# Changes to a minibinder against a Gracilibacillus PemK/MazF toxin

The target was a type II toxin-antitoxin system PemK/MazF family toxin from Gracilibacillus.

Target sequence: MYQPCSGDIVLLEVETDSWHQPKKQQYLLIISNNTFHEYVEMAVVCPIVQGGSDSPVHINCAEQTNTNGVIYCEQVKTIDLKTRSLQFVEKVPQDLLDDARDILYGIIEKEE

Starting binder sequence: NDGDGDGDERRRRRRRRREERAKNLPEFLEGLLPLIKRFREKFGNEEEEEENEELLSRLITLTLLLYFTAEDDDEDPLDRFERFIQ

Predicted complex (target, then binder):
Amino acid sequence: MYQPCSGDIVLLEVETDSWHQPKKQQYLLIISNNTFHEYVEMAVVCPIVQGGSDSPVHINCAEQTNTNGVIYCEQVKTIDLKTRSLQFVEKVPQDLLDDARDILYGIIEKEE
Amino acid sequence: NDGDGDGDERRRRRRRRREERAKNLPEFLEGLLPLIKRFREKFGNEEEEEENEELLSRLITLTLLLYFTAEDDDEDPLDRFERFIQ
């Protein structure tokens, strides 16, 4: 059984409420600590968008990973691991994980 | 050049703070877990279960980010969470 780890890219199948729409697949970068996952059985993630746009709060990960996409750090969210099925895709370099976390901290931390 | 030194020192202080917060994460989570349970007990039996779980997701995300970024004189993130569920 896959256990989520910091820096993993995972694939999540997203159900839609509309029966006329196909099921959606979402690539996600796990940015939360493994301790967090173990304690609360949740993960903090950022979506990775194929064909995504440039932004000061996005990271294009095509050169550093086999998952070609753009990390949208500002769209950070927490998902429940008990009710979701995640498929492991790959682990990102530590520098990429650090960069994503730094963007999130920068959005929140006080300005000078 | 004094400007570069000041910016580097601020960045090092924030990094040290985050490292300390990471070391203390288990203690913080021991405080967070009961609040999550209280939220689910209060709102988990309502017809708007999906909306309430999305709200919980947002509260947890914010709380965790504030934990890693809060300065010493900022409000305790767990107190903020608790006030919201009151």

Structures and outcomes alike were computed, not measured, with each effect judged by comparing predicted interfaces.

## Candidate 1: R18M and P26L

With R18M and P26L in the binder's first helix, the candidate ranked far worse than the start, which remained the working design. Binder R18 had formed salt bridges with target D102 and E109 and rested against Y105, while binder P26 had touched target T35 and Y39. The new complex could not be modelled reliably. Methionine cannot form those salt bridges, a plausible cost, though P26L may also have contributed.

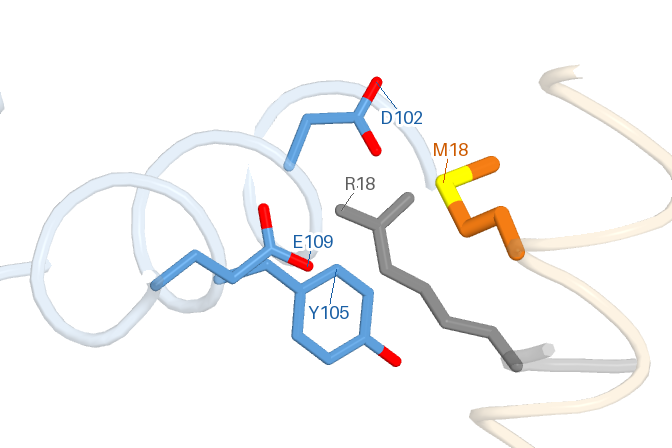
R18M is laid onto the earlier design's pose, with the old side chain gray, the new one orange and target D102, Y105 and E109 blue. Here and below, any dashes link polar atoms that lie close in one sampled model; the text follows the consensus of the predictions, so the two can differ.

## Candidate 2: L29Q and D74Q

L29Q in the first helix and D74Q in a loop gave a far poorer predicted binder and were dropped. Binder L29 had sat against target T35, F36 and Y39, and binder D74 had paired with target K110. No dependable binding position emerged. The candidate probably suffered from bringing a polar amide to a largely nonpolar patch, from losing a charge pair, or both.

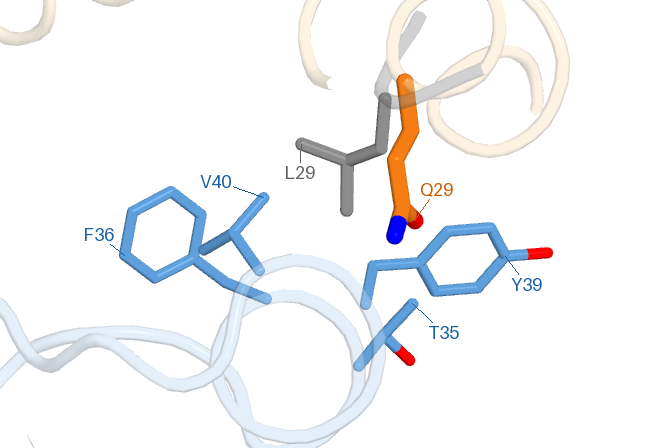
L29Q is overlaid on the earlier design's pose beside target T35, F36, Y39 and V40.

## Candidate 3: L29F and E71R

L29F with the loop change E71R was expected to reduce affinity greatly, and neither was kept. Binder E71 had only grazed target K110, whereas binder L29 had fitted against target T35, F36 and Y39. Phenylalanine preserved the nonpolar character but may have been too bulky. With the binder's placement uncertain, an effect of the charge reversal could not be excluded.

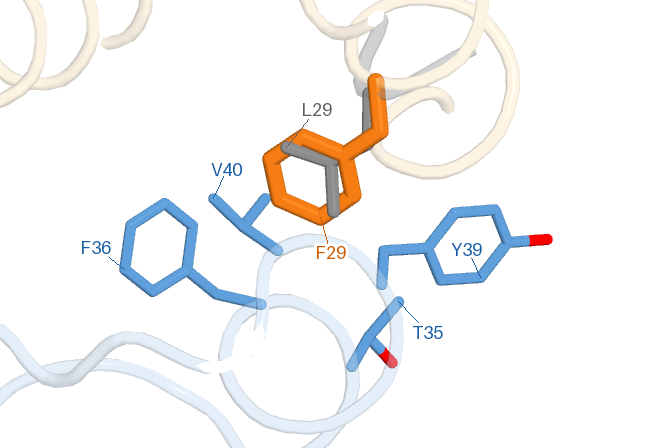
L29F is shown with target T35, F36, Y39 and V40.

## Candidate 4: E30I, L33Q and L55K

The candidate carrying E30I and L33Q in the first helix and L55K in the second ranked better and became the working design. Binder I30 packed against target Y39, which the glutamate had hardly reached. Binder Q33 traded leucine's contact with target V40 for a hydrogen bond to the backbone of target Y39. Binder position 55 had no lasting contact before or after. Engaging both the side chain and backbone of that tyrosine probably helped, although no change was tested alone.

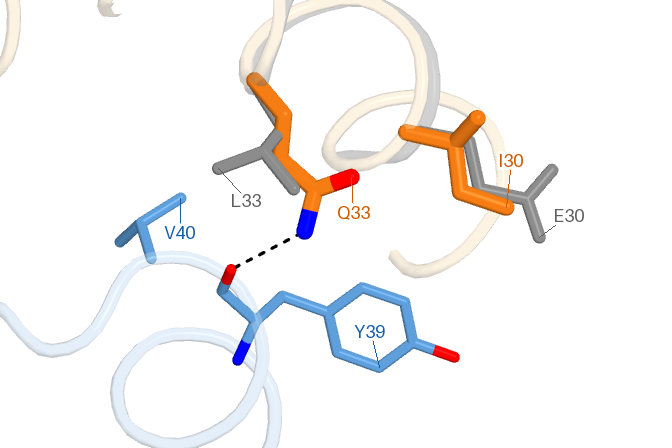
L33Q and E30I are shown with target Y39 and V40.

## Candidate 5: L25K and I60V

Combining L25K in the first helix with I60V in the second produced a candidate that ranked far worse and was set aside. Binder K25 lost leucine's packing against target T35 and only brushed Y105. Binder V60 retained target M42 and T78 but lost F36. The binder shifted, its R40 gaining bonds to target V40 and E41 while its I30 and Q33 lost their hold on target Y39. Either change could have set off this movement.

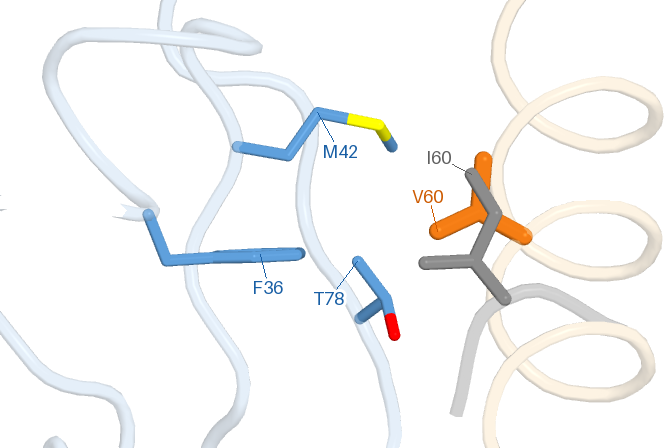
I60V appears beside target F36, M42 and T78.

## Candidate 6: R14T, L65P and T69I

A much poorer predicted binder resulted from R14T in the first helix with L65P and T69I in the second, so the working design stood. Binder R14 had made a salt bridge to target E109 and a hydrogen bond to the backbone of target K110; threonine made neither. Binder P65 and I69 both lay against target Y105 and I108. The lost arginine bonds and proline's tendency to disrupt helices were both plausible causes.

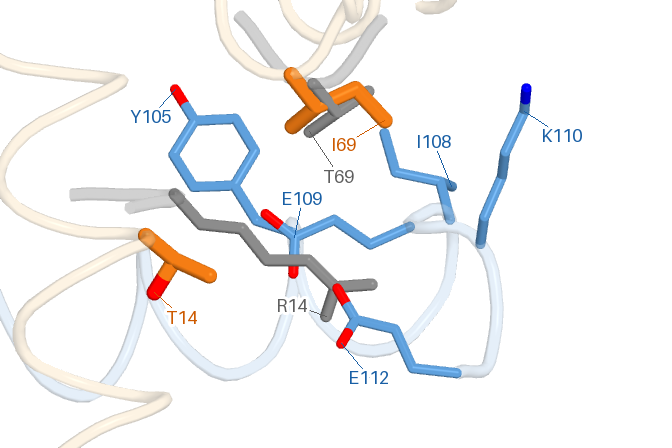
T69I and R14T are drawn with target Y105, I108, E109, K110 and E112.

## Candidate 7: R10E and R14E

Two charge reversals in the first helix, R10E and R14E, were expected to reduce affinity and were discarded. Binder position 10 lost its contact with target E112, and binder E14 put a negative charge near target E109, where there had been a salt bridge. Binder R15 gained a bridge to target D102, apparently without making up the loss. This acidic end of the target seemed to prefer positive partners.

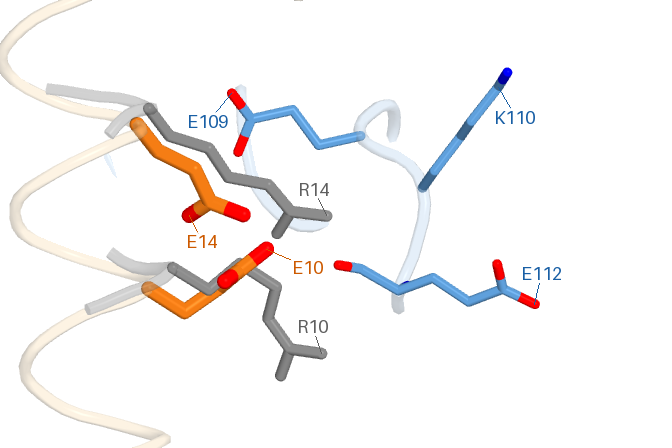
R14E and R10E are shown with target E109, K110 and E112.

## Candidate 8: R38Q, T61A and T69V

R38Q, T61A and T69V together ranked worse and were not adopted. In the second helix, binder T61 had touched target V76 and hydrogen-bonded to the side chain and backbone of target T78. Alanine instead touched target K77 and bonded to T78 through its own backbone. Binder V69 kept threonine's partners, and position 38 in the first helix had no steady ones. The missing hydroxyl at binder position 61 was the likeliest explanation, though it was not isolated.

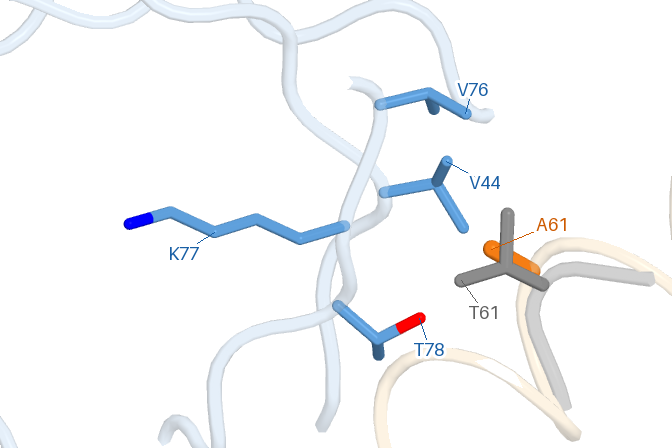
T61A appears with target V44, V76, K77 and T78.

## Candidate 9: L29R and L65M

The pair L29R and L65M ranked far worse, leaving the working design as it was. Binder L29 had covered target T35, F36 and Y39, and binder L65 had met target I108. The prediction gave no trustworthy arrangement for their replacements. Glutamine, phenylalanine and arginine at binder position 29 had now all accompanied this result, suggesting a need for leucine's size and nonpolar character, although each came with another change.

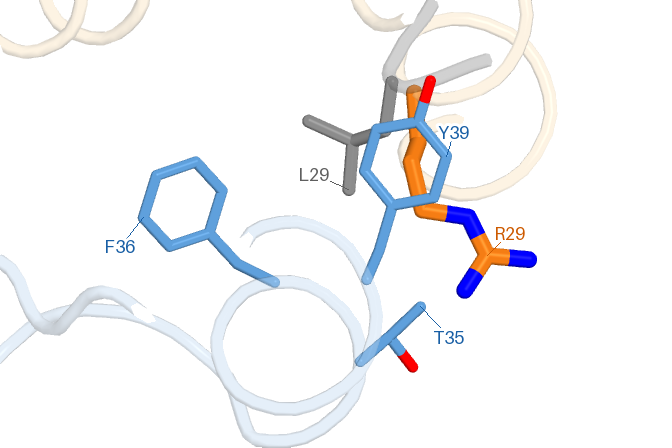
L29R is drawn with target T35, F36 and Y39.

## Candidate 10: I30R and F68M

I30R and F68M made a poorer predicted binder and were not retained. Binder R30 scarcely reached target Y39, against which isoleucine had packed. In the second helix, binder M68 still met target Y105, but without an aromatic ring. Looser packing against either tyrosine could have accounted for the result.

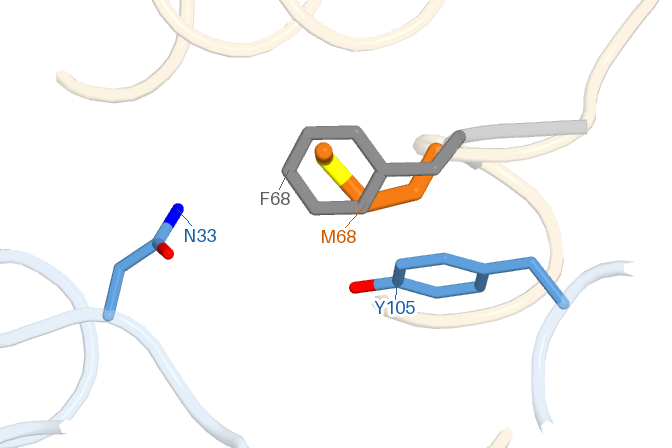
F68M is shown beside target N33 and Y105.

## Candidate 11: Q33Y and T69K

Q33Y with T69K was expected to reduce affinity sharply, and both were dropped. Binder Q33 had bonded to the backbone of target Y39, and binder T69 had nestled against target Y105, I108 and E109. The modelled complex was too uncertain to reveal new contacts. Both replacements were larger, so crowding at either site was possible, even with target E109 available to attract a lysine.

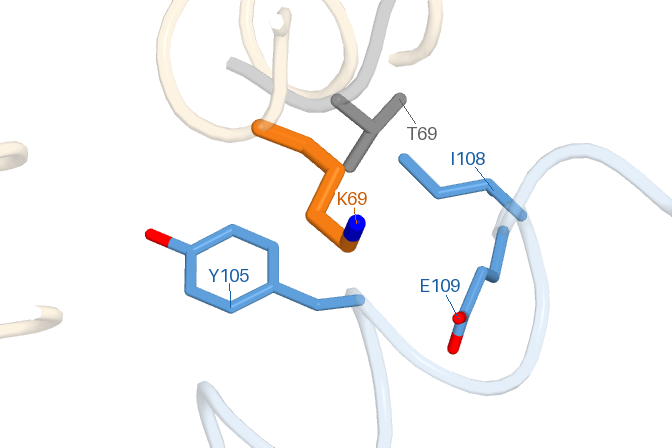
T69K appears with target Y105, I108 and E109.

## Candidate 12: I60V and T69V

I60V with T69V was expected to enhance affinity, and both entered the working design. Each valine kept its predecessor's partners: target F36, M42 and T78 for binder V60, and target Y105, I108 and E109 for binder V69. Binder I36 and L56 also gained packing against target M42.

Exchanging threonine's hydroxyl for a methyl may have suited the nonpolar surface of target Y105 and I108. Both changes had appeared earlier in candidates that ranked lower, showing that a combination's result need not apply to each member.

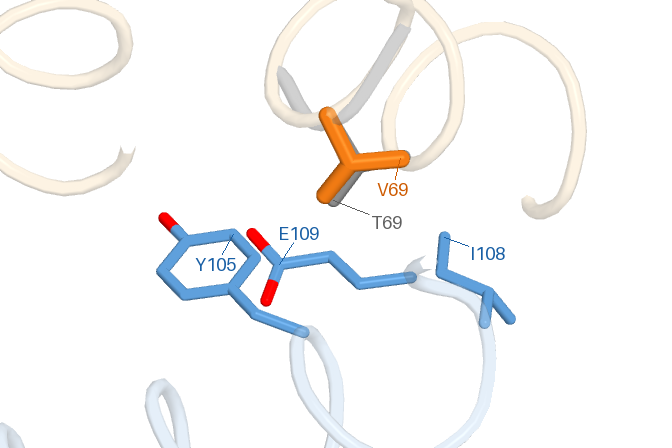
T69V is shown with target Y105, I108 and E109.

## Candidate 13: R14K and F68L

The candidate with R14K and F68L ranked worse and was not carried forward. Despite its positive charge, binder K14 lost the salt bridge to target E109 and the hydrogen bond to the backbone of target K110. Binder L68 touched target Y105 and I108, but binder V69 lost target Y105 and binder V60 lost target F36. New bridges from binder R13 and R17 to target E112 apparently did not compensate. Arginine's reach and bonding geometry may have mattered beyond its charge, as may phenylalanine's ring.

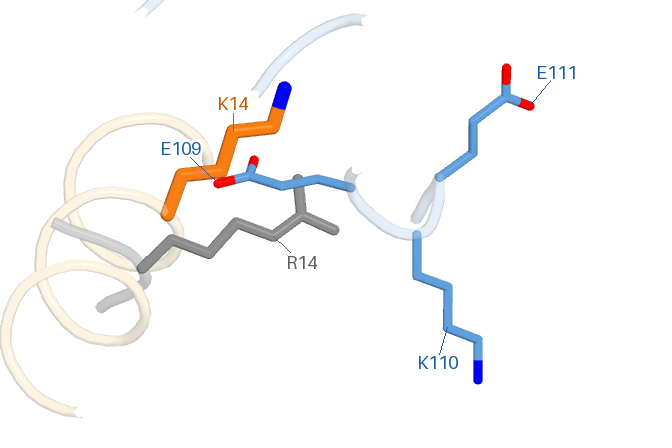
R14K is drawn with target E109, K110 and E111.

## Candidate 14: A22L and L64F

A22L in the first helix and L64F in the second yielded a better predicted binder, which became the working design. Binder L64 had packed against target F36 alone, whereas phenylalanine also reached target S32 and V44. Binder L22 made just a glancing contact with target N33, where alanine had had no steady partner. The contacts pointed to the larger ring filling available space, without ruling out help from A22L.

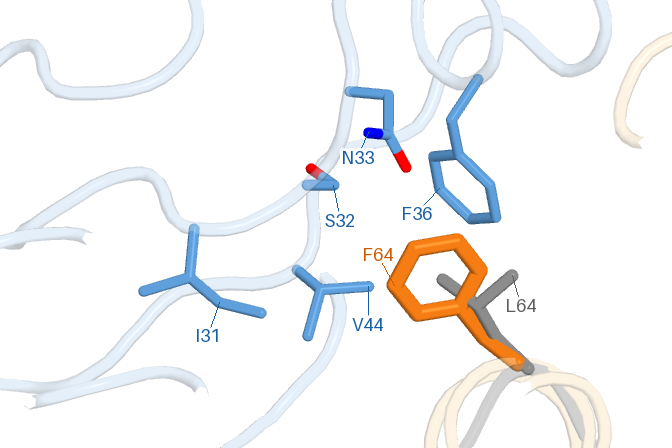
L64F appears among target I31, S32, N33, F36 and V44.

## Candidate 15: I36M and V69T

With I36M in the first helix and the reversion V69T, the candidate ranked far worse and was discarded. Binder M36 kept target V40 and added M42, while binder T69 kept valine's partners. The losses lay elsewhere: binder R40 gave up its salt bridge to target D80 and approached the positive target K82, and binder S57 and V60 lost their contacts with target T78. Contacts at the changed positions did not themselves explain so large a decline.

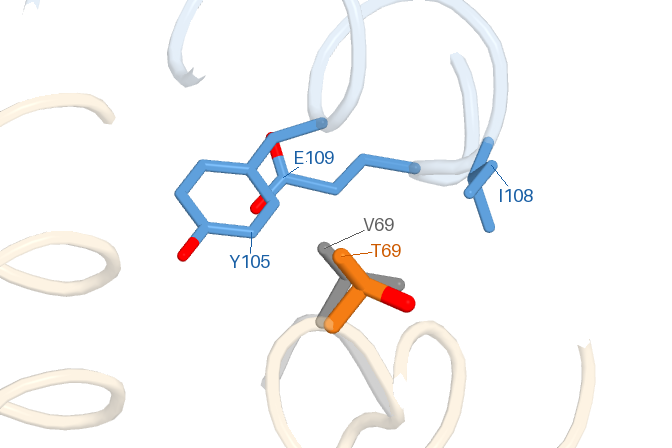
V69T is shown beside target Y105, I108 and E109.

## Candidate 16: V60G and F64Q

A large reduction in affinity was predicted for V60G with F64Q, so neither was kept. Binder G60 lost target F36 and only skimmed M42 and T78. Binder Q64 still met target F36 and V44 but lost S32. A new salt bridge from binder E53 to target R84 did not rescue the candidate. Removing nonpolar bulk here probably left the target's hydrophobic surface poorly covered, and glycine may also have loosened the helix.

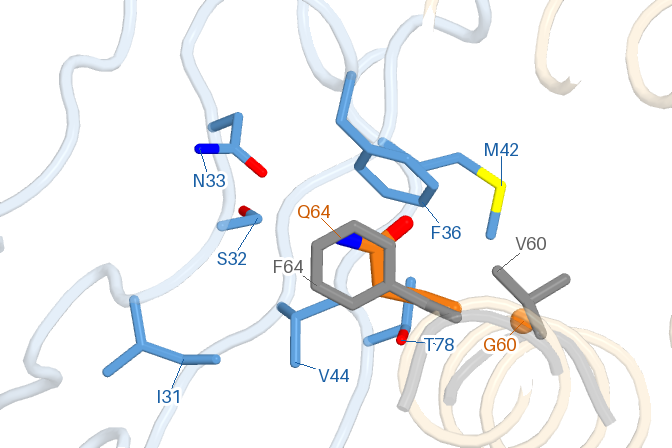
F64Q and V60G are drawn with target S32, F36, M42, V44 and T78, among others.

## Candidate 17: L22P and S57A

L22P and S57A gave a far poorer predicted binder, and the working design was unchanged. Binder L22 had only lightly touched target N33, while binder S57, in the second helix, had hydrogen-bonded to the backbone of target T78. The candidate could not be placed with confidence. Proline may have distorted the first helix, and alanine lacked serine's hydroxyl, but these effects could not be separated.

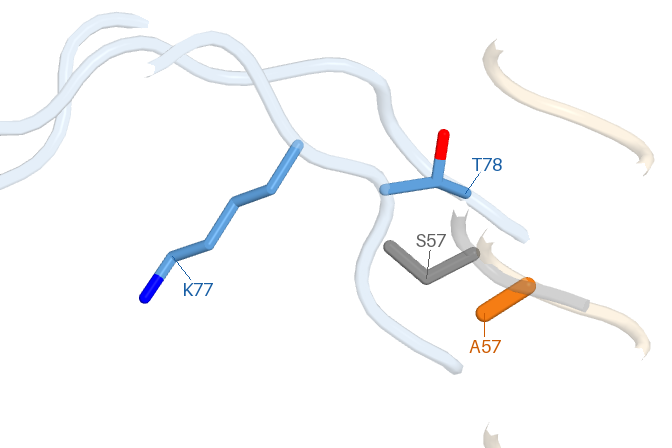
S57A appears with target K77 and T78.

## Candidate 18: F64L and V69T

Restoring two starting residues through F64L and V69T made the candidate rank worse, so binder F64 and V69 stayed. Leucine retained target F36 but no longer reached S32 or V44, and threonine still touched target Y105, I108 and E109. Because binder L22 and V60 remained in place, the comparison supported a contribution from binder F64, V69 or both.

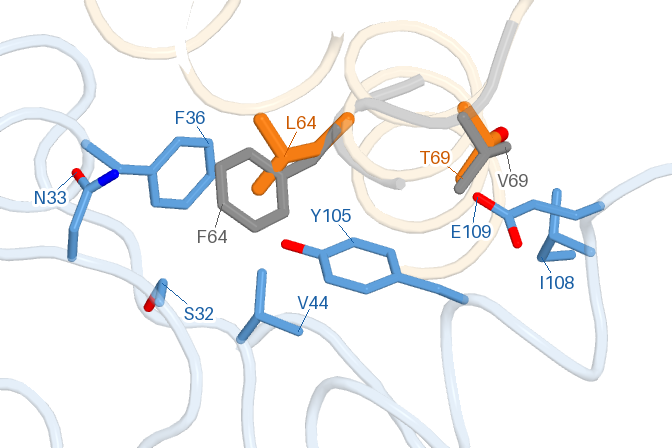
V69T and F64L are shown with target S32, N33, F36, V44, Y105, I108 and E109.

## The final design

Candidate 14 was the best overall and ranked far better than the start, with a confidently predicted interface. It carried A22L, E30I, L33Q, L55K, I60V, L64F and T69V.

Final binder sequence: NDGDGDGDERRRRRRRRREERLKNLPEFLIGLQPLIKRFREKFGNEEEEEENEEKLSRLVTLTFLLYFVAEDDDEDPLDRFERFIQ

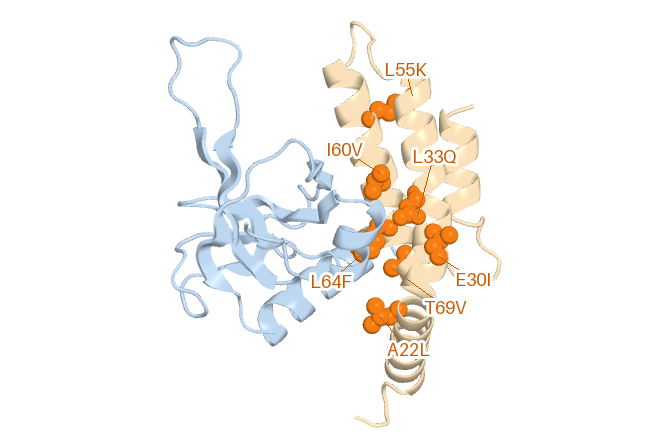
The whole final complex shows the target in pale blue, the binder in pale orange and the side chains that differ from the start as orange spheres.

## What this target wants from a binder

The predictions favored close nonpolar packing around target F36, Y39, M42 and V44, supplied by binder L29, I30, V60 and the aromatic F64. A second patch, at target Y105 and I108, suited binder L65, an aromatic F68 and a small, nonpolar V69.

Around these patches, the favored designs made specific polar contacts. Binder S57 and T61 offered small hydroxyl side chains to target T78, and binder Q33 offered an amide to the backbone of target Y39. Binder arginines R14 and R18 paired with target E109, binder R40 with target D80, and binder D74 with target K110.

Since changes always came in groups, preferences at single positions remained inferences. Within that limit, the predictions argued against replacing binder L29 or shortening, neutralizing or reversing the arginines facing target E109. They also disfavored removing the hydroxyls at binder positions 57 and 61 or the rings at 64 and 68, placing polar or charged side chains on the nonpolar patches, and introducing proline or glycine into the helices.